# Reading an Interface: A Nanobody on an ATP-Cone Domain

The target is an ATP-cone domain-containing protein from the Microgenomates group. The binder is a nanobody, numbered sequentially along the chain shown.

Target sequence: MKLWYDIEAMELMIRKRNGNLEPYDAEKIVRVTTAAGLRPIDASELAEKVTRWIELQAKKNPQVTSIQIRDKVFKELEKVNKYASGLYAWYQNLKDKKYTARD

Starting binder sequence: QVQLVESGGGLVQPGGSLRLSCVDSRSIASIDLMNWYRQAPGKERELVAALARDGDTHYADSVKGRFTISRDNAKNTVYLQMRDLKPEDTAVYYCNLYDDSTSTLAPWGQGTQVTVSS

Computed backbone of the complex, before any changes:
């Protein structure tokens, strides 16, 4: 049995608010945290930390949610850049209001 | 081929005003988040102001009440109106445009220098 290949070949799947599953994409974290003001290298390091955290969560519970990822990204941003974390929190709250309002 | 172009910087006395412009060759009407940042030598790039597509704004505490972010979709331009400028506002100012629907970040421009000194 190809234990190593099976583990590396599997995609991490993320449960969205609507219940759908989508593949985890670390590059989205890099782009949004770069947009929040991180240097590309710092955004990549943050995304690696979040990816490792997600992999550990998936071993315990395979239904890692997009909300859990956003909360983890915010916590890591707080550690490295208060301006980026503030913008990220503000923007995520605006997106939450749009979903809650249900046009 | 065009990156973001920041302009409007210069040398100004304390208490003065400047209006920065950020132009992109693409339409900004579809952009979800428009930001201004600044960076002084030896410091991290810090957020100054942000504007969401729906018109909501966010400002750094250090500039609240003095700076105003706005846009003109017909001119594909984002503005930063700076008033009551202080020496600590001296920095290179950058704009940044983010399309959240495609997770696409426009490349950084060269920035525009603002120097507040007597």
């Amino acid at each position: 049995m190809k234990l190593w290949y099976d583990i590396e070949a599997m995609e991490l799947m993320i449960r969205k608010r609507n219940g759908n599953l989508e593949p985890y994409d670390a590059e989205k974290i890099v782009r949004v945290t770069t947009a929040a003001g991180l240097r590309p290298i710092d955004a990549s390091e943050l995304a690696e930390k979040v990816t490792r955290w997600i992999e550990l969560q998936a071993k315990k519970n395979p239904q890692v949610t997009s909300i859990q990822i956003r909360d983890k990204v915010f916590k890591e941003l707080e550690k490295v850049n208060k301006y980026a974390s503030g913008l990220y929190a503000w923007y995520q709250n605006l997106k939450d209001k749009k979903y809650t309002a249900r046009d | 081929q065009v990156q973001l172009v920041e302009s409007g910087g210069g040398l100004v006395q304390p208490g003065g005003s400047l209006r920065l412009s950020c132009v992109d060759s693409r339409s900004i009407a579809s952009i979800d988040l428009m930001n201004w940042y600044r960076q002084a030598p030896g410091k991290e790039r810090e957020l100054v102001a942000a504007l969401a597509r729906d018109g909501d704004t966010h400002y750094a505490d250090s500039v609240k009440g003095r700076f105003t972010i706005s846009r003109d979709n017909a001119k594909n331009t984002v503005y930063l109106q700076m008033r009551d400028l202080k020496p600590e506002d001296t920095a290179v100012y950058y704009c940044n445009l983010y399309d959240d629907s495609t997770s696409t970040l426009a490349p950084w421009g060269q920035g525009t220098q603002v120097t507040v000194s007597s």

The structures here are computational predictions, and each outcome is a score computed at the modelled interface; nothing was measured.

The site lies on two helical stretches of the target. One runs from K28 to A36 and leads into a loop at G37 and L38. The other runs from G86 to Y99. Together they offer small residues (A35, A36), greasy and aromatic ones (L87, W90, Y91, L94) and a basic rim (K28, R31, K95, K98).

In the starting design, the binder's CDR1 residue L33 rests on W90 and Y91 of the target. CDR2 residues A50, A52, D56 and H58 gather around W90. In CDR3, Y98 meets V32 and A35, while D100 hydrogen-bonds to Y91 and forms a salt bridge with K95. Binder residues N35 and Y37 hydrogen-bond through their side chains to the target's backbone around A35. This is the first working design.

## 1. L33W/A50F/D56V

Within the binder, the L33W/A50F/D56V change is predicted to decrease its affinity for the target, so the working design stays as it was. In CDR1, L33 touches W90 and Y91; W33 instead reaches V32, A35, A36 and Y91. In CDR2, F50 keeps A50's contact with W90 and adds L87, while V56 loses D56's contact with L94. The binder also shifts in the model, and A52 leaves W90. Two larger side chains may force that shift, but the three mutations cannot be judged separately.

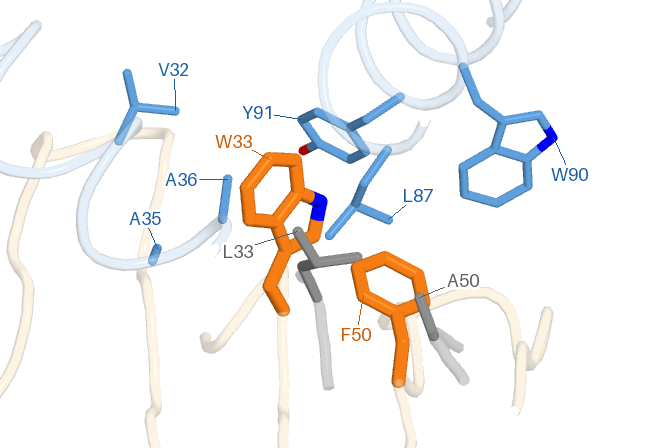
Close-up of L33W and A50F, with old side chains in gray, new ones in orange and target residues in blue, including L87, W90 and Y91. Here and below, any dashes link polar atoms that lie close in one sampled model; a bond that most other predictions lack is treated as absent in the text.

## 2. L33W/D56F/H58L

In silico, the affinity of the L33W/D56F/H58L mutant declines far below that of the working design, which is kept. Before the change, L33 sits on W90 and Y91, D56 on W90 and L94, and H58 on L87 and W90. Afterward, the model gives no reliable placement for any of the three new side chains. D56F and H58L together make CDR2 greasier, which may cost it specific contacts, but the blame cannot be divided.

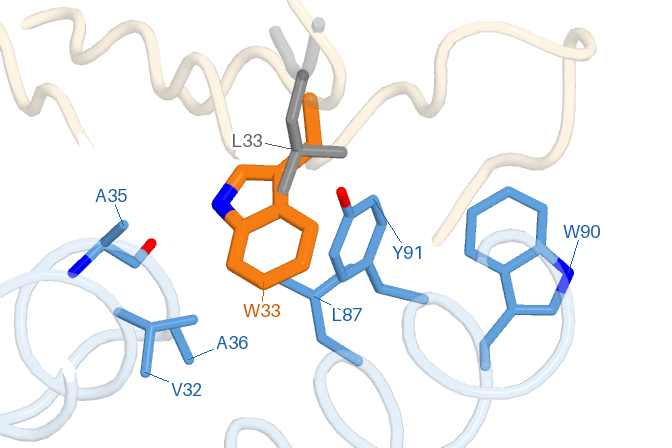
Close-up of L33W near target residues A35, A36, W90 and Y91.

## 3. L33W/L51R

L33W/L51R in the binder: likely a better binder than the working design, and both mutations are carried forward. W33 now lies against A35, A36, L87 and Y91 of the target, where L33 met W90 and Y91. In CDR2, residue 51 is only marginally near W90 as either leucine or arginine. Elsewhere, N96 gains contact with A35, Y98 with R31 and S103 with K28, while H58 loses L87. The broad aromatic face of tryptophan plausibly suits this pocket of small and greasy residues, though L51R may also contribute.

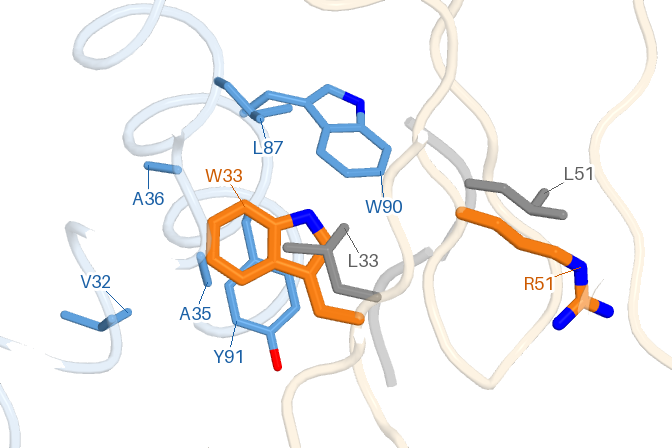
Close-up of L33W and L51R beside target residues A35, A36, L87, W90 and Y91.

## 4. A52T/N96D/Y98W

The A52T/N96D/Y98W mutant's predicted grip on the target is much looser than before, and the working design stands. In CDR3, N96 hydrogen-bonds through its side chain to the backbone of T34 and A35, and Y98 touches R31, V32 and A35. In CDR2, A52 only grazes W90 and L94. None of the replacements settles into a trustworthy position. N96D swaps a neutral side chain for a charged one, which may upset the backbone contact, but the mutations were made together and any of them could be at fault.

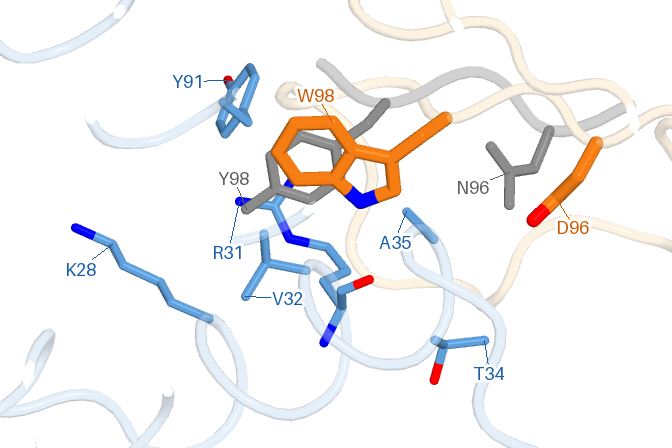
Close-up of N96D and Y98W near target residues R31, V32, T34 and A35.

## 5. H58Y/S103T

Within the binder, the H58Y/S103T change is predicted to decrease its affinity for the target by a large margin, so it is not kept. On paper the contacts look good. In CDR2, Y58 keeps H58's contact with W90 and adds L87. In CDR3, T103 keeps S103's contact with K28 and its backbone hydrogen bond to R31, and gains a further hydrogen bond to R31. The one listed loss is N96's contact with A35. These contacts do not account for so large a drop.

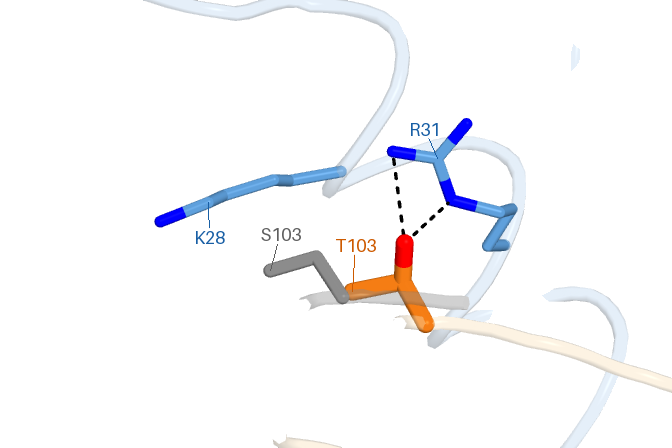
Close-up of S103T with target residues K28 and R31.

## 6. A50V

In silico, the A50V mutant's affinity falls far below that of the working design, which remains unchanged. A50, in CDR2, rests on W90 of the target. V50 has no dependable modelled position, so its contacts cannot be read. This mutation stands alone, so the loss belongs to it. Valine is bulkier than alanine, and the likely reason is that there is little room to spare here.

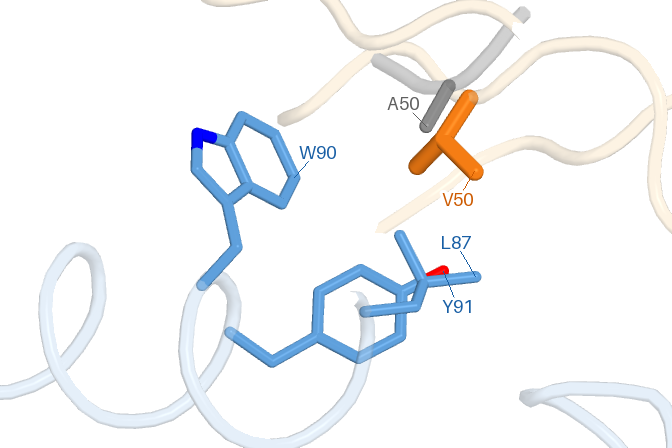
Close-up of A50V near target residues L87, W90 and Y91.

## 7. H58E/T104S

H58E/T104S in the binder: likely on par with the working design, which is retained. In CDR2, E58 touches W90 just as H58 does. In CDR3, residue 104 sits at the margin of R31 as either threonine or serine. With the contacts preserved, an even result is unsurprising, and residue 58 appears to accept a change of charge in this pairing.

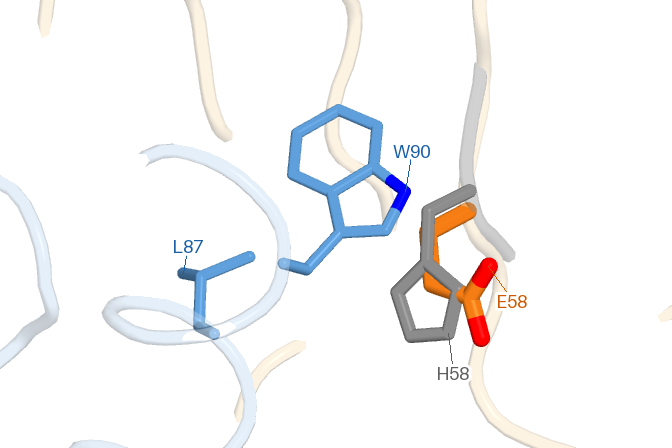
Close-up of H58E with target residues L87 and W90.

## 8. A52Y/R53S/H58M

The A52Y/R53S/H58M mutant's predicted grip on the target is tighter than before, and all three mutations join the working design. The clearest change is in CDR2: A52 merely skims W90 and L94, whereas Y52 spreads across W90, Y91, L94, K95 and K98. S53 comes marginally near K98, where R53 had no lasting contact, and M58 keeps H58's place on W90. Tyrosine's large aromatic side chain probably explains the wider contact, although the gain belongs formally to the trio.

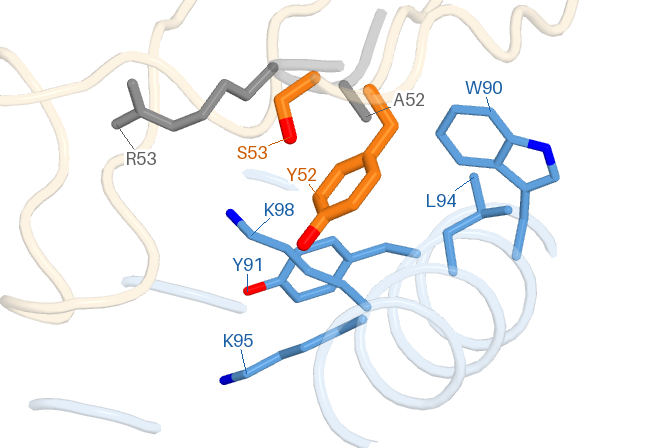
Close-up of A52Y and R53S over target residues W90, Y91, L94, K95 and K98.

## 9. S53D/S103R

Within the binder, the S53D/S103R change is predicted to decrease its affinity for the target severely, so it is dropped. S53, in CDR2, is only marginally near K98. S103, in CDR3, touches K28 and makes a backbone hydrogen bond to R31. Neither new side chain has a reliable modelled position. R103 would bring positive charge toward two basic target residues, so repulsion is a reasonable suspicion, but S53D changes at the same time.

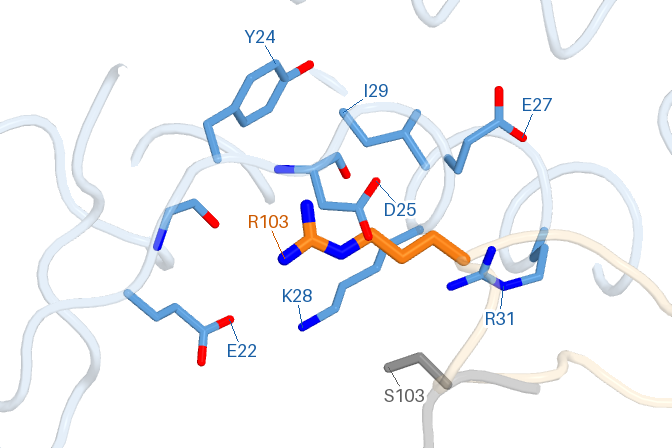
Close-up of S103R, laid onto the earlier design's pose, near target residues K28 and R31.

## 10. W33L

In silico, the W33L mutant's affinity drops far below that of the working design, which is kept. In CDR1, W33 covers A35, A36, L87 and Y91 of the target; L33 retains only Y91. S103 also loses its contact with K28. Leucine is greasy too, but smaller and not aromatic, and it probably leaves much of this surface uncovered. Tested alone, the mutation shows that the working design now depends on its tryptophan.

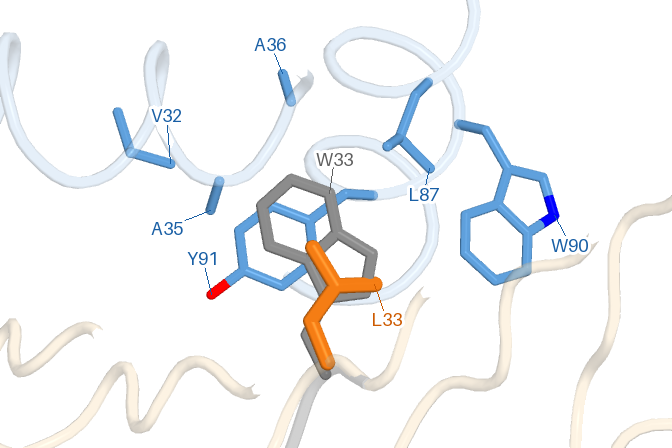
Close-up of W33L near target residues A35, A36, L87 and Y91.

## 11. N35F

N35F in the binder: likely a far poorer binder than the working design, which carries on unchanged. N35, in CDR1, hydrogen-bonds through its side chain to the backbone of A35. F35 has no trustworthy placement in the model. Phenylalanine's side chain cannot form that hydrogen bond, and it is also much larger. The lost polar contact is a probable cause.

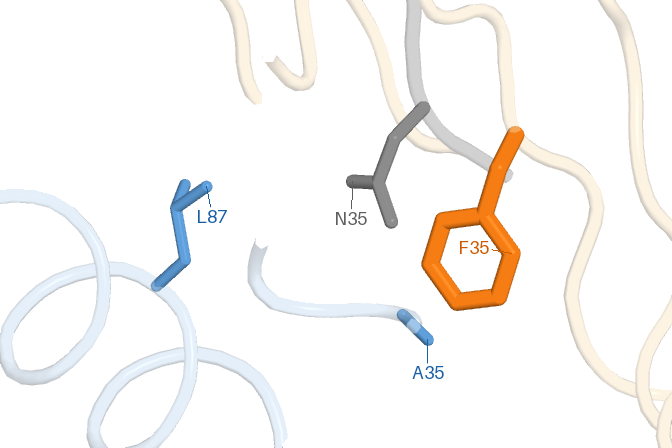
Close-up of N35F with target residues A35 and L87.

## 12. D56L

The D56L mutant's predicted grip on the target is far looser than before, and D56 stays. In the working design this CDR2 residue touches L94. Leucine might seem a natural partner for another leucine, yet L56 finds no dependable position. The recorded contact does not explain why aspartate is preferred, but the single mutation shows clearly that it is.

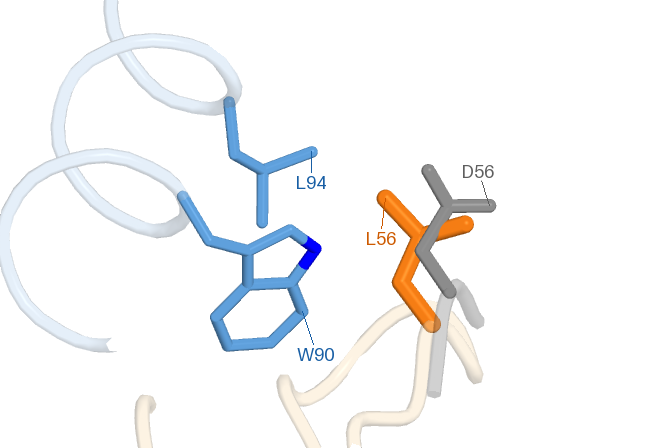
Close-up of D56L with target residues W90 and L94.

## 13. W33R/D54N

Within the binder, the W33R/D54N change is predicted to decrease its affinity for the target greatly, so neither mutation is adopted. W33 covers A35, A36, L87 and Y91, while D54, in CDR2, only skirts L94. Neither replacement has a readable position. Arginine puts a positive charge where a greasy aromatic ring had lain against mostly nonpolar residues, a likely source of trouble, though D54N cannot be cleared by this mutant.

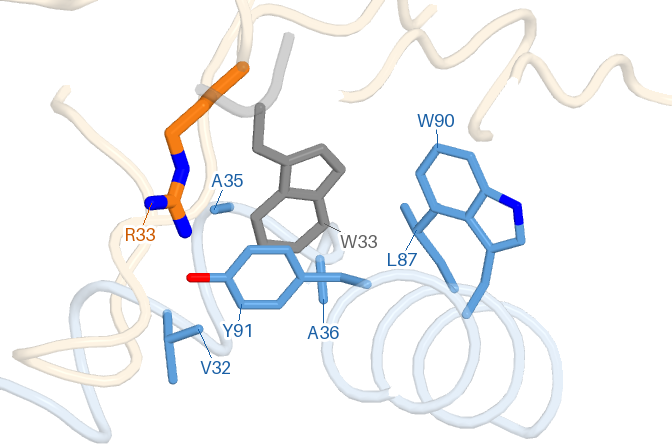
Close-up of W33R, laid onto the earlier design's pose, near target residues A35, A36, L87 and Y91.

## 14. A50G/T102S/L105Q

In silico, the affinity of the A50G/T102S/L105Q mutant declines far below that of the working design, which is kept. A50 rests on W90. In CDR3, T102 lies at the edge of R31 and L105 touches T34 and A35. All three replacements lack a reliable position. L105Q exchanges a greasy side chain for a polar one, which may weaken the contact with A35, but the separate effects remain unknown.

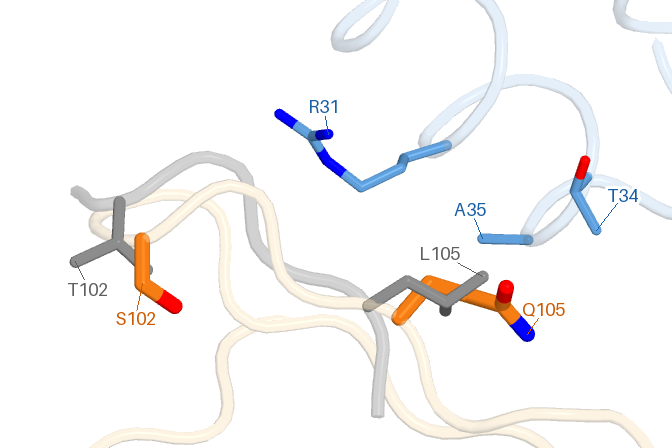
Close-up of T102S and L105Q near target residues R31, T34 and A35.

## 15. D100H

D100H in the binder: likely a far poorer binder than the working design, which is unchanged. D100, in CDR3, touches Y91 and K95 of the target. H100 has no dependable modelled position. Aspartate's negative charge suits the positive K95, and histidine gives that up, which probably contributes to the loss.

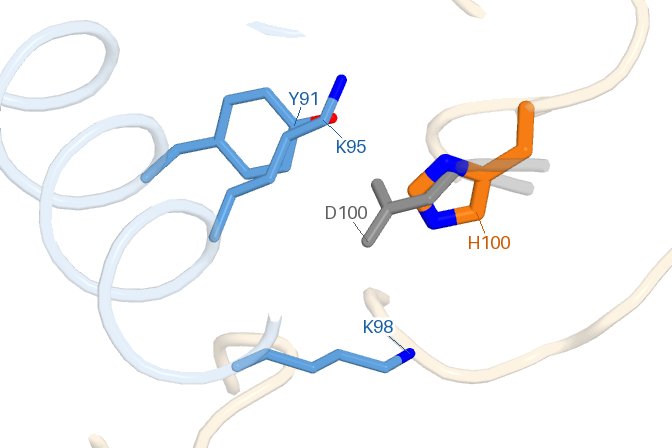
Close-up of D100H, laid onto the earlier design's pose, near target residues Y91, K95 and K98.

## 16. A106L

The A106L mutant's predicted grip on the target is tighter than before, so L106 enters the working design. Residue 106 is in CDR3, yet neither alanine nor leucine makes lasting contact with the target. The contacts therefore do not explain the gain. An indirect effect within the binder is possible, but nothing here demonstrates it.

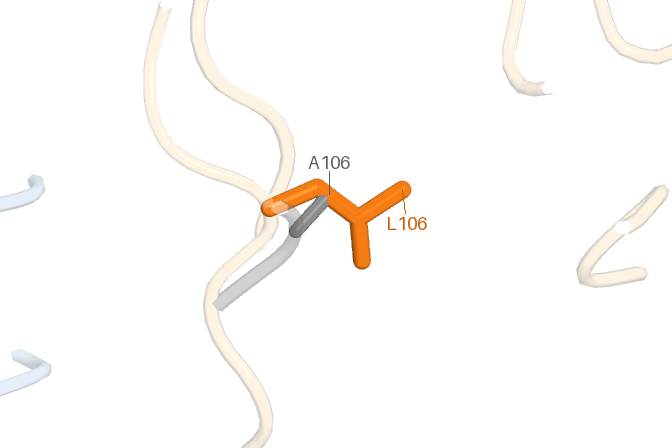
Close-up of A106L, with no target residue close enough to be drawn.

## 17. S30G/D54S

Within the binder, the S30G/D54S change is predicted not to alter its affinity for the target, and the working design is kept. Residue 30, in CDR1, has no lasting target contact before or after. Residue 54, in CDR2, stays at the fringe of L94. D100's hydrogen bond moves from Y91 to Y99, with no evident net effect. Mutations at the margins plausibly matter little.

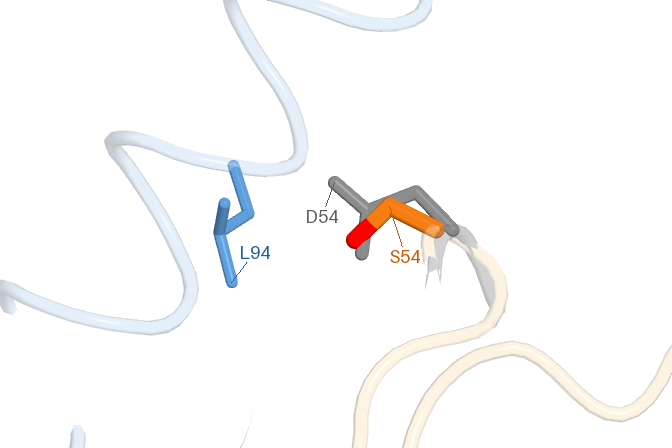
Close-up of D54S with target residue L94.

## 18. D100F

In silico, the D100F mutant's affinity declines far below that of the working design, which stays in place. D100 hydrogen-bonds to Y91 and touches both Y91 and K95; F100 keeps only the contact with Y91. The binder shifts too: Y37 loses its hydrogen bond to the backbone of A36, and Y52 leaves K95 and K98. Phenylalanine has neither the charge nor the polarity of aspartate, which likely costs it the K95 side of the contact.

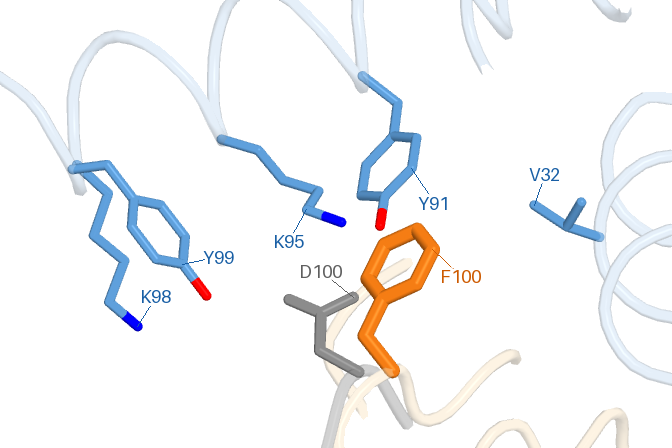
Close-up of D100F near target residues Y91, K95, K98 and Y99.

## The final design

The best design carries L33W, L51R, A52Y, R53S, H58M and A106L, and is predicted to bind far better than the start.

Final binder sequence: QVQLVESGGGLVQPGGSLRLSCVDSRSIASIDWMNWYRQAPGKERELVAARYSDGDTMYADSVKGRFTISRDNAKNTVYLQMRDLKPEDTAVYYCNLYDDSTSTLLPWGQGTQVTVSS

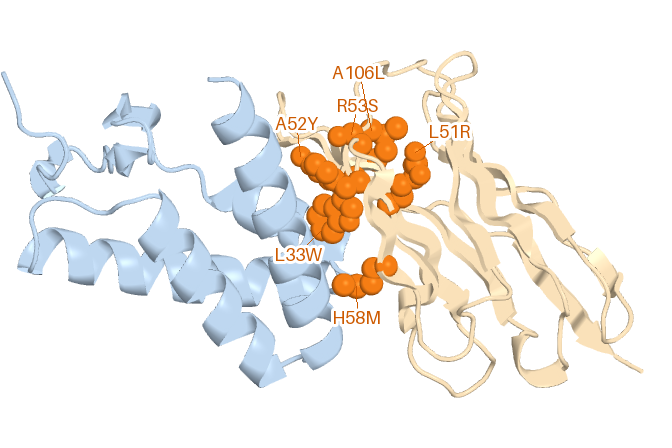
The whole final complex, with the target in pale blue, the binder in pale orange and the side chains that differ from the start as orange spheres.

## What this target wants from a binder

The predictions favor a broad aromatic residue at binder position 33, lying over A35, A36, L87 and Y91. Within the improved design, both leucine and arginine there do far worse, although arginine was tested alongside another mutation. Tryptophan is no guarantee by itself, since it also appears in two early mutants that lose ground.

At position 52, tyrosine is the favored choice for spanning W90 to K98, with the caution that it arrived with two other mutations. Position 50 favors alanine: valine alone is costly, and the mutants containing phenylalanine or glycine also fall. Position 58 seems more flexible, as histidine, glutamate and methionine all appear in competitive designs.

Polar anchors deserve protection. Keep N35 for the backbone of A35, and keep D100 for Y91 and K95, since both histidine and phenylalanine fail there. Keep D56 as well, even though its contacts do not say why. N96, Y98, S103 and L105 make consistent contacts, and every mutant that changes one of them does far worse, but always in combination, so their individual worth is less certain.

Avoid, then, extra bulk at position 50, loss of the acidic side chain at 56 or 100, and, more tentatively, added positive charge near K28 and R31. Finally, A106L is a reminder that a helpful mutation need not touch the target at all.